# Replacements in an antibody Fv against a DUF721 domain-containing protein

Target, a DUF721 domain-containing protein (residues unprefixed): MRGKTQSVTQIIDGATSLSQLQALARDGQNRLQAILPLLPVSMRSLVQSGGVEGDAWCILVPNSAMAAKLRQFLPSLCAHLRTKGWNVQTITVKVINS

Starting Fv (heavy chain H:, light chain L:, each numbered sequentially): VH: QVQLKESGPGLVQPSQTLSLTCTVSGFSLTIHSVNWVRQATGRGLEWMGGVYPDGDTDYNSALKSRLTITRDTSKSQVFLKMHSLQSEDTATYYCARLALLLAPLYLGIAAWGQGTTVTVSS VL: DIQMTQSPASLSASLGETVTIECRASEDIDGDLAWYQQKPGKSPQLLIYNADNLDTGVPSRFSGSGSGTQYSLKINSLQSEDVASYFCQHLGAYPWTFGGGTKLELK

Structure prediction before any mutation:
Amino acid sequence: MRGKTQSVTQIIDGATSLSQLQALARDGQNRLQAILPLLPVSMRSLVQSGGVEGDAWCILVPNSAMAAKLRQFLPSLCAHLRTKGWNVQTITVKVINS
Amino acid sequence: QVQLKESGPGLVQPSQTLSLTCTVSGFSLTIHSVNWVRQATGRGLEWMGGVYPDGDTDYNSALKSRLTITRDTSKSQVFLKMHSLQSEDTATYYCARLALLLAPLYLGIAAWGQGTTVTVSS
Amino acid sequence: DIQMTQSPASLSASLGETVTIECRASEDIDGDLAWYQQKPGKSPQLLIYNADNLDTGVPSRFSGSGSGTQYSLKINSLQSEDVASYFCQHLGAYPWTFGGGTKLELK
């Protein structure tokens, strides 16, 4: 009965989307761990991974001063991650506190 | 070798718009930010603003309402436009690149242009 | 904005003396501080980054120290080529402000 199988596949696609979101979150954390040694010690506990979307990655910081600092180095951070095997073309920085 | 050179008019009248060009060589504008700093005679240095590798900008809030920084990455040029000039804008204008070191990240303005002096007659 | 208060504004010293220039930030800048030397008619040149790291080629008689809001530049055994103006700068939250400068002259 192929019609029921196709319906189960469509439901599995919804569950696959959840598994894909969890895998992207782990990937973001792994990228963060790879760049932590490059950061000043004072920043390491404050910087968080945001979303991974295609070849882009978002980094979250608590204030605009850290954002300004990191934005100077984004091309260098991308290059570092590419030497580690990630396909990262862009990194964006967002402030998560106001 | 890293070089930056400012060019533009030396004399400008009050209320006019200043247009300066920073021509860079030895590095890519898509990898390194460029900042503008000015120094009035007998006054300190003032950071004006900068353009990031991604083309976004930040400005000194005191100047933001009249200052625009743009770039042309294919020509290795950064532009400064500032309107509503007054005598207080008489200064030497520098473009500069940050020193960028990894592990850990360090900031400092290591490469400076020679500067261009702008006089606003009053 | 973070204000940088630099002292003294001018300083006269003899060759071989040790001089100290002070820089105070209006709020904690977590060591994000640079020092610059500017000789007459020249662009500023980076001496020290991150409060206490000498830039490449800077003589070891220069040193930086401090944390929080209080920072110092020290020149041991003053040489004639050290006659210049000196500026501190924070690189924390925008805008990146400079101290008012210290003009160093020989007696």

All structures and binding outcomes are computed, and none comes from measurement.

## 1. H:D58E

H:Asp58, in CDR-H2, only grazes target Arg71. Provided H:D58E is present, the binder's hold is predicted to loosen. Glutamate finds no stable partner, and CDR-H3 loses packing against Leu38, Leu39 and Pro40, suggesting a shifted pose. The parent sequence is kept.

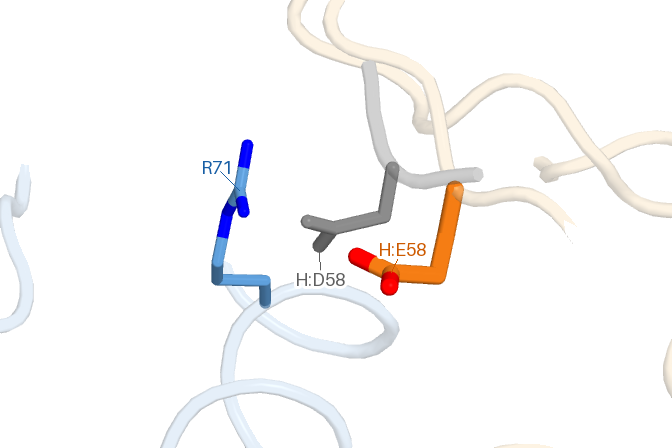
H:D58E beside Arg71, with the old side chain gray, the new one orange and target residues blue. Throughout, dashed lines are the polar contacts of just the one model drawn; the discussion ignores those that don't recur across predictions.

## 2. H:I31E + H:Y106E

H:Ile31 (CDR-H1) brushes Gln72 and Pro75, and H:Tyr106 (CDR-H3) brushes Phe73. With both replaced, predicted binding deteriorates sharply versus the parent sequence, which stays. No reliable pose emerges. Charges near nonpolar Phe73 and Pro75 may be costly, but the two effects cannot be separated.

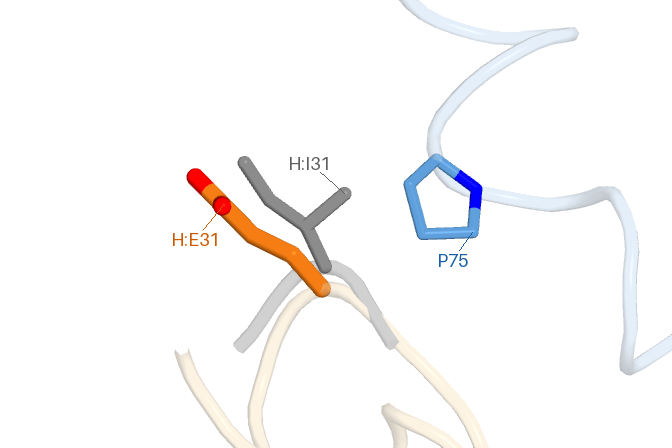
H:I31E beside target Pro75.

## 3. H:P104L

H:Pro104, in CDR-H3, rests on Pro40 in a target loop. Set against the parent sequence, the variant is predicted to bind far more weakly and is dropped. Its placement is uncertain. Leucine remains nonpolar but lacks the ring that probably holds CDR-H3 in shape.

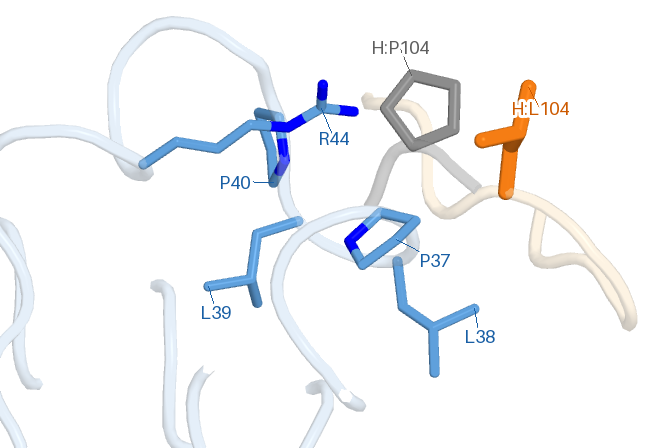
H:P104L with target Leu38, Leu39 and Pro40.

## 4. H:P104A + H:L107G

H:Pro104 meets Pro40, while H:Leu107, also in CDR-H3, lies against the helical residues Lys69, Gln72 and Phe73. The variant's predicted affinity decreases greatly, and neither replacement is kept. No dependable complex forms, plausibly because the pair removes both nonpolar surface and backbone restraint.

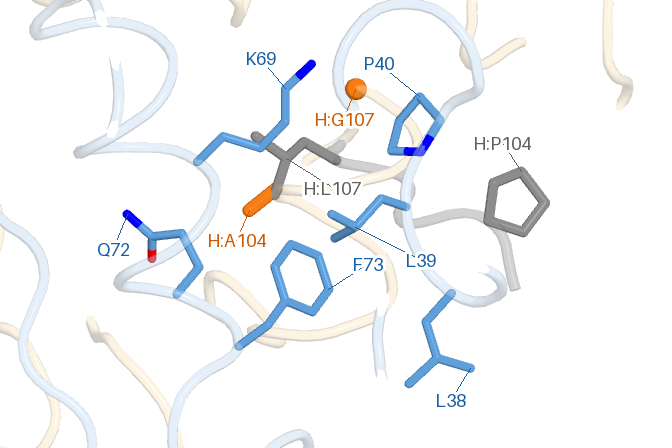
H:P104A + H:L107G laid onto the parent pose, with target Pro40, Lys69, Gln72 and Phe73.

## 5. H:Y52I + H:L102G

H:Tyr52 (CDR-H2) lies against Arg71 and Gln72, and H:Leu102 (CDR-H3) against Ser76. The expectation is that this pair strengthens binding, and the variant becomes the parent sequence.

H:Ile52 retains only Arg71, whose salt bridge with H:Asp54 passes to H:Asp58. H:Gly102 has no lasting contact. H:Pro104 gains Leu39 and H:Tyr106 gains Pro40, while H:Ala103 leaves Leu38 and H:Leu105 leaves Leu39. Glycine may let CDR-H3 settle differently, although neither replacement is tested alone.

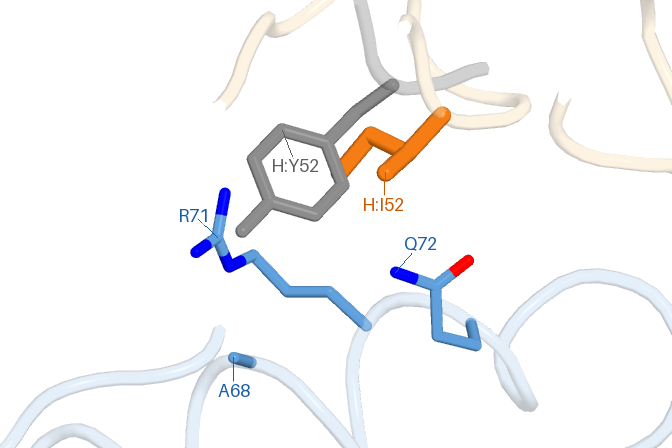
H:Y52I with target Ala68, Arg71 and Gln72.

## 6. H:P104S + H:L105G

H:Pro104 now covers Leu38, Leu39 and Pro40. H:Leu105 touches Phe73 and hydrogen-bonds to Leu38, backbone to backbone. Provided both replacements are present, the modelled hold loosens severely, so they are discarded. The pose is unresolved; a more flexible loop may fail to align that hydrogen bond.

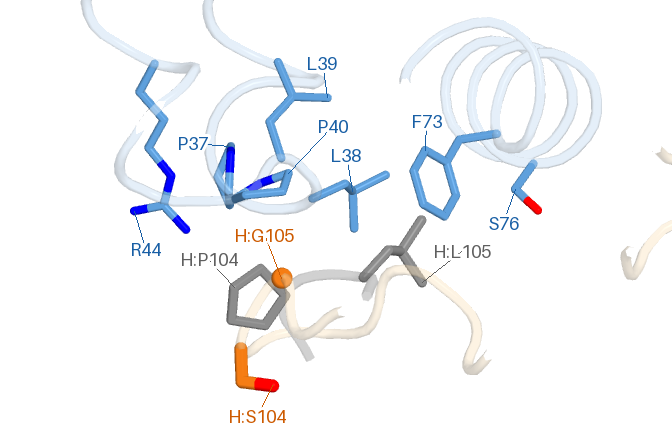
H:P104S + H:L105G with target Leu38, Pro40 and Phe73.

## 7. H:P104S

Only H:Pro104, seated on Leu38 through Pro40, changes here. Predicted binding deteriorates steeply versus the parent sequence, which stands. Serine alone suffices to leave no credible pose, suggesting that proline's rigidity or shape is needed.

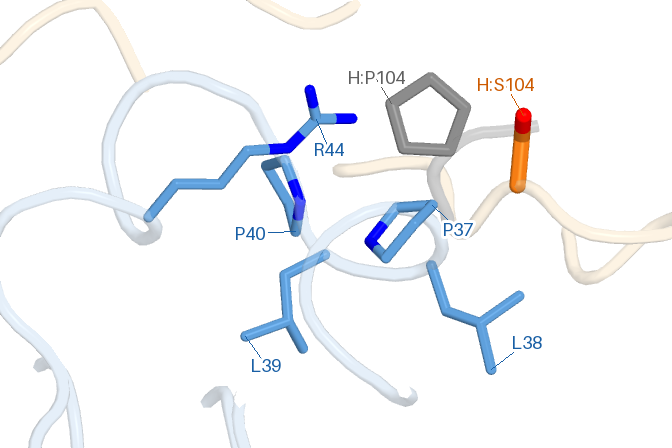
H:P104S with target Leu38, Leu39 and Pro40.

## 8. L:D30E + L:A93F

L:Asp30 (CDR-L1) hydrogen-bonds to Ser42, and L:Ala93 (CDR-L3) skims Ala65. Compared with the parent sequence, the variant is predicted to bind more weakly and is set aside. L:Phe93 packs against Ala65 and Met66, but L:Glu30 meets Ser42 without the hydrogen bond, and the H:Asp58–Arg71 salt bridge disappears. These polar losses may outweigh the added packing.

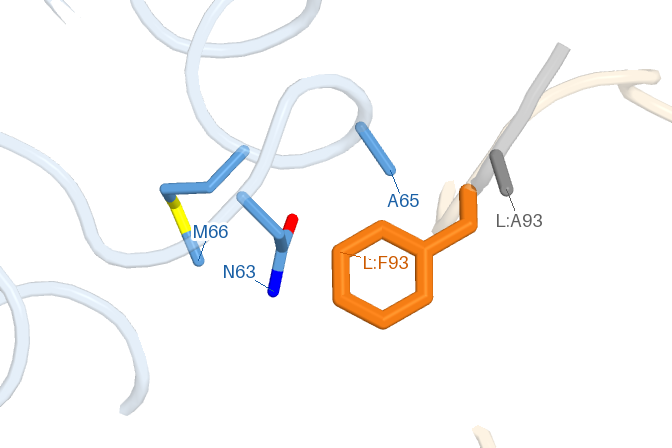
L:A93F with target Asn63, Ala65 and Met66.

## 9. H:L107H + L:D30N

H:Leu107 contacts Lys69, Gln72 and Phe73, and L:Asp30 hydrogen-bonds to Ser42. The variant's computed affinity decreases markedly, and it is not retained. No trustworthy pose is found. Polar histidine may fit the leucine site poorly, though losing the light-chain charge could also matter.

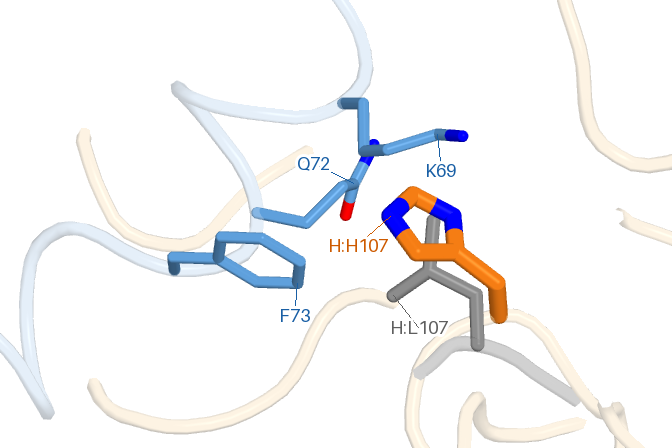
H:L107H laid onto the parent pose, with target Lys69, Gln72 and Phe73.

## 10. H:D58Y

H:Asp58 forms a salt bridge with Arg71. The expectation is that H:D58Y leaves binding about unchanged, and the parent sequence stays. Tyrosine hydrogen-bonds to Arg71 and rests on Ala68. H:Asp54 regains its Arg71 salt bridge, H:Ile31 packs against Pro75, and H:Ile52 reaches Gln72. These gains apparently balance the lost bridge.

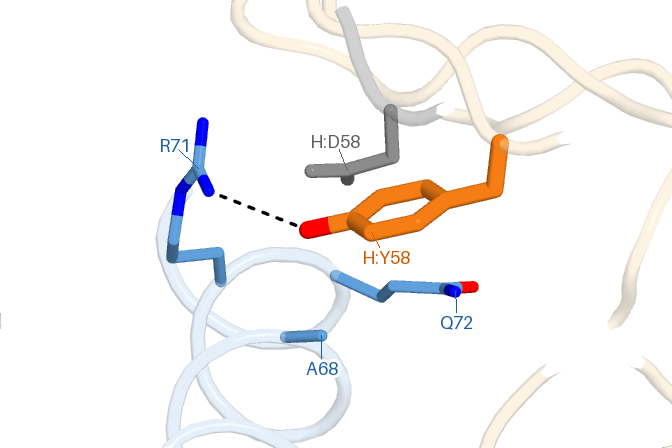
H:D58Y with target Ala68, Arg71 and Gln72.

## 11. H:A103V

H:Ala103, in CDR-H3, has no persistent target contact. Provided H:A103V is present, the binder's hold is predicted to tighten, and the replacement joins the parent sequence. Valine lightly touches Pro37 and Leu38, and H:Leu105 gains packing against Leu38. The larger, branched side chain may help seat the loop on this nonpolar patch.

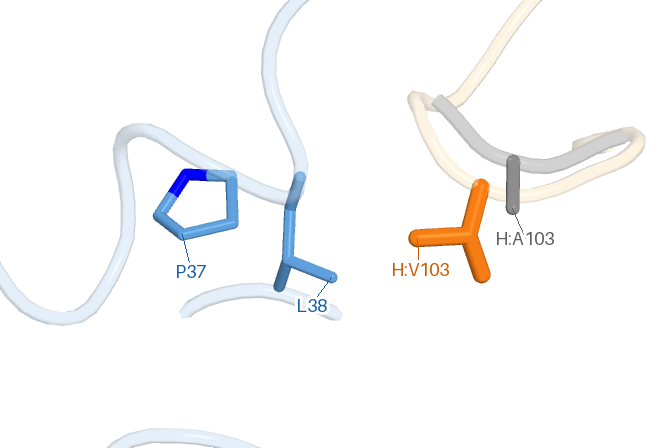
H:A103V beside target Pro37 and Leu38.

## 12. H:I52V + H:D54Y

In CDR-H2, H:Ile52 leans on Arg71, which H:Asp54 only grazes. The variant's predicted affinity is roughly maintained, and the parent sequence is unchanged. H:Tyr54 packs against Leu74 and Pro75, but H:Val52 merely skims Arg71 and Gln72, and the H:Asp58 salt bridge is lost. New nonpolar contact seems to offset reduced engagement of Arg71.

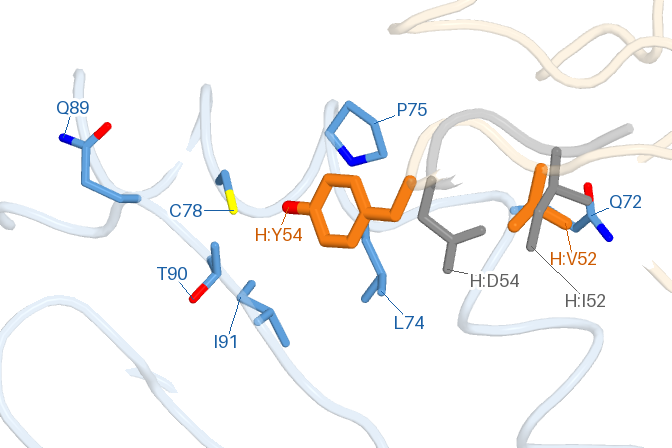
H:I52V + H:D54Y with target Gln72, Leu74 and Pro75.

## 13. H:I52Y + H:L105I

H:Ile52 contacts Arg71, while H:Leu105 packs against Leu38 and Phe73 and hydrogen-bonds to the Leu38 backbone. Relative to the parent sequence, the variant is predicted to bind more tightly, and both replacements are carried forward.

The restored H:Tyr52 spans Ala68, Arg71 and Gln72. H:Ile105 keeps Phe73 and the backbone bond. H:Pro53 gains packing against Gln72 and H:Asp56 against Arg71, H:Asp54 takes over the salt bridge from H:Asp58, and H:Leu107 leaves Phe73. Broader aromatic coverage of the helix may help, but either replacement could be responsible.

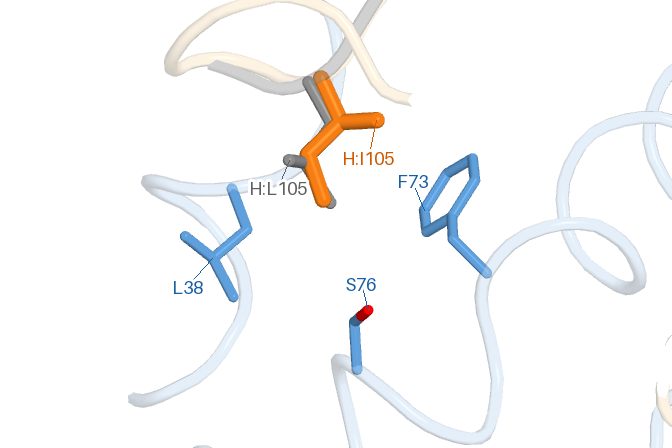
H:L105I with target Leu38, Phe73 and Ser76.

## 14. H:G102L + L:D32E

H:Gly102 lacks a stable contact, and L:Asp32 (CDR-L1) forms a salt bridge with Lys69. With this pair, modelled binding deteriorates heavily versus the parent sequence, which is retained. The variant cannot be placed reliably. Leucine may constrain CDR-H3, or the longer acid may misalign the salt bridge.

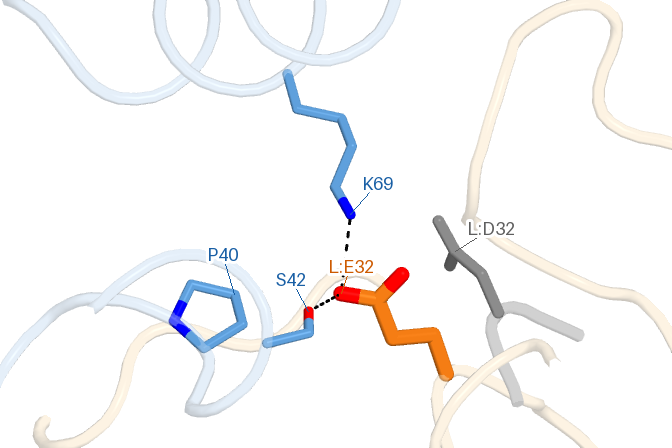
L:D32E with target Pro40, Ser42 and Lys69.

## 15. H:P104S + L:Y94L

H:Pro104 sits on Leu39 and Pro40. L:Tyr94 (CDR-L3) touches Ala68 and hydrogen-bonds to Gln72. The expectation is that the pair greatly weakens binding, and it is dropped. The pose is again uncertain. H:P104S was damaging alone and could explain this, so the cost of losing the tyrosine remains unknown.

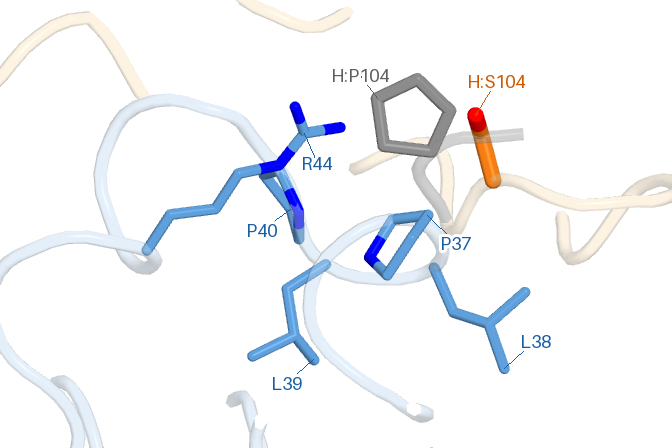
H:P104S with target Leu39, Pro40 and Arg44.

## 16. H:I31A + H:L107I

H:Ile31 brushes Gln72 and Pro75, and H:Leu107 packs against Lys69 and Gln72. Provided both replacements are present, the predicted hold loosens drastically, so neither is kept. H:Ala31 still grazes Pro75, while H:Ile107 switches to Phe73. H:Pro53 loses its packing against Gln72, and H:Asp56 against Arg71. Isoleucine's different branching may disturb the fit along the helix, though alanine could contribute.

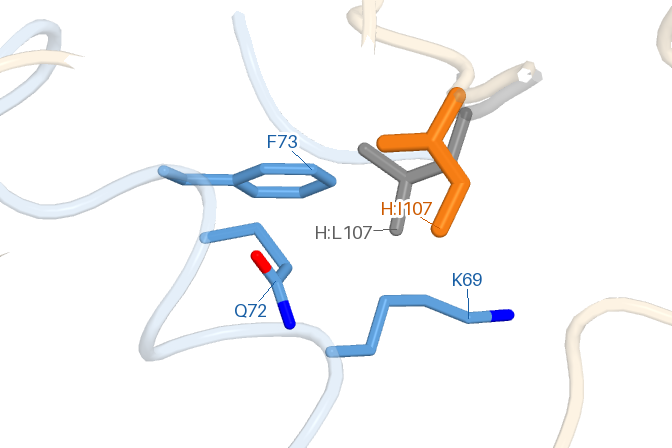
H:L107I with target Lys69, Gln72 and Phe73.

## 17. H:L101R + H:G102L

Neither H:Leu101 nor H:Gly102, both in CDR-H3, contacts the target consistently. With both replaced, predicted binding deteriorates sharply versus the parent sequence, which stands. H:Arg101 skims Phe73, H:Leu102 packs against Phe73 and Ser76, and H:Leu107 regains Phe73. These added contacts do not explain the decline; loop strain or a poorly placed charge might.

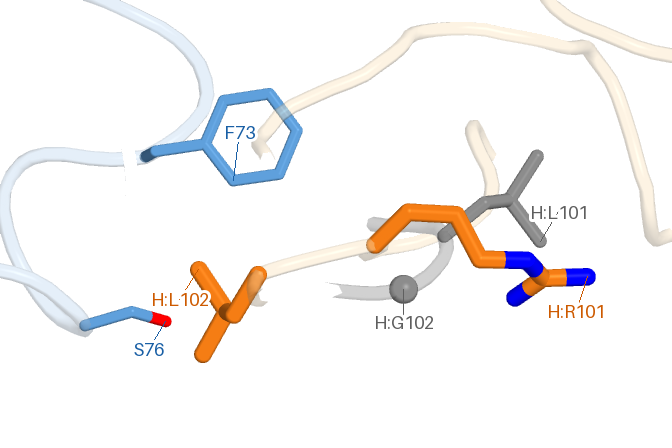
H:L101R + H:G102L near target Phe73 and Ser76, with the parent binder laid onto the variant's pose.

## Final design and target preferences

The best design is variant 13, predicted to bind far better than the start, with moderate confidence in its interface. Because H:Tyr52 is restored, its net changes are H:L102G + H:A103V + H:L105I, all in CDR-H3.

Final Fv: VH: QVQLKESGPGLVQPSQTLSLTCTVSGFSLTIHSVNWVRQATGRGLEWMGGVYPDGDTDYNSALKSRLTITRDTSKSQVFLKMHSLQSEDTATYYCARLALLGVPIYLGIAAWGQGTTVTVSS VL: DIQMTQSPASLSASLGETVTIECRASEDIDGDLAWYQQKPGKSPQLLIYNADNLDTGVPSRFSGSGSGTQYSLKINSLQSEDVASYFCQHLGAYPWTFGGGTKLELK

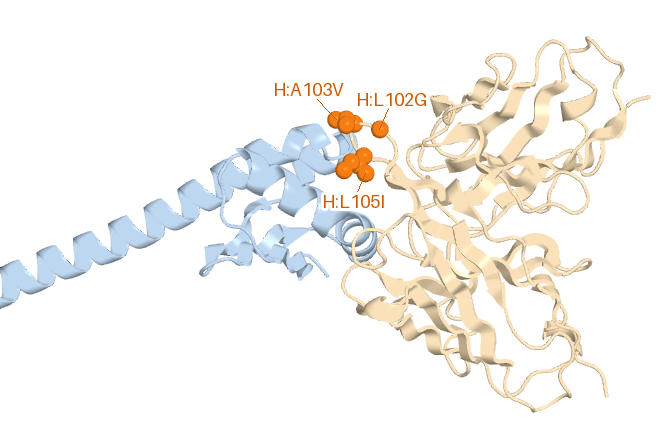
The final complex, with the target pale blue, the binder pale orange and side chains that differ from the start as orange spheres.

Along the target helix, the predictions favor acids for the basic residues: H:Asp54 and H:Asp56 at Arg71, and L:Asp32 at Lys69. Aromatic H:Tyr52 covers this helix, H:Ser33 and L:Tyr94 hydrogen-bond to Gln72, and H:Leu98, H:Leu100 and H:Leu107 supply nonpolar packing. Several of these roles rest on modelled contacts alone.

Around Leu38 to Ser42, the predictions favor rigid H:Pro104 between branched, nonpolar H:Val103 and H:Ile105, with glycine at H:102, H:Tyr106 on Pro40 and L:Asp30 hydrogen-bonded to Ser42.

They tolerate tyrosine at H:58, or at H:54 alongside H:Val52, but disfavor glutamate at H:58 and, most clearly, any tested replacement of H:Pro104. On the less certain evidence of paired replacements, they also disfavor changing H:Leu107, restoring H:Leu102, lengthening the CDR-L1 aspartates and placing charges near Phe73 or Pro75.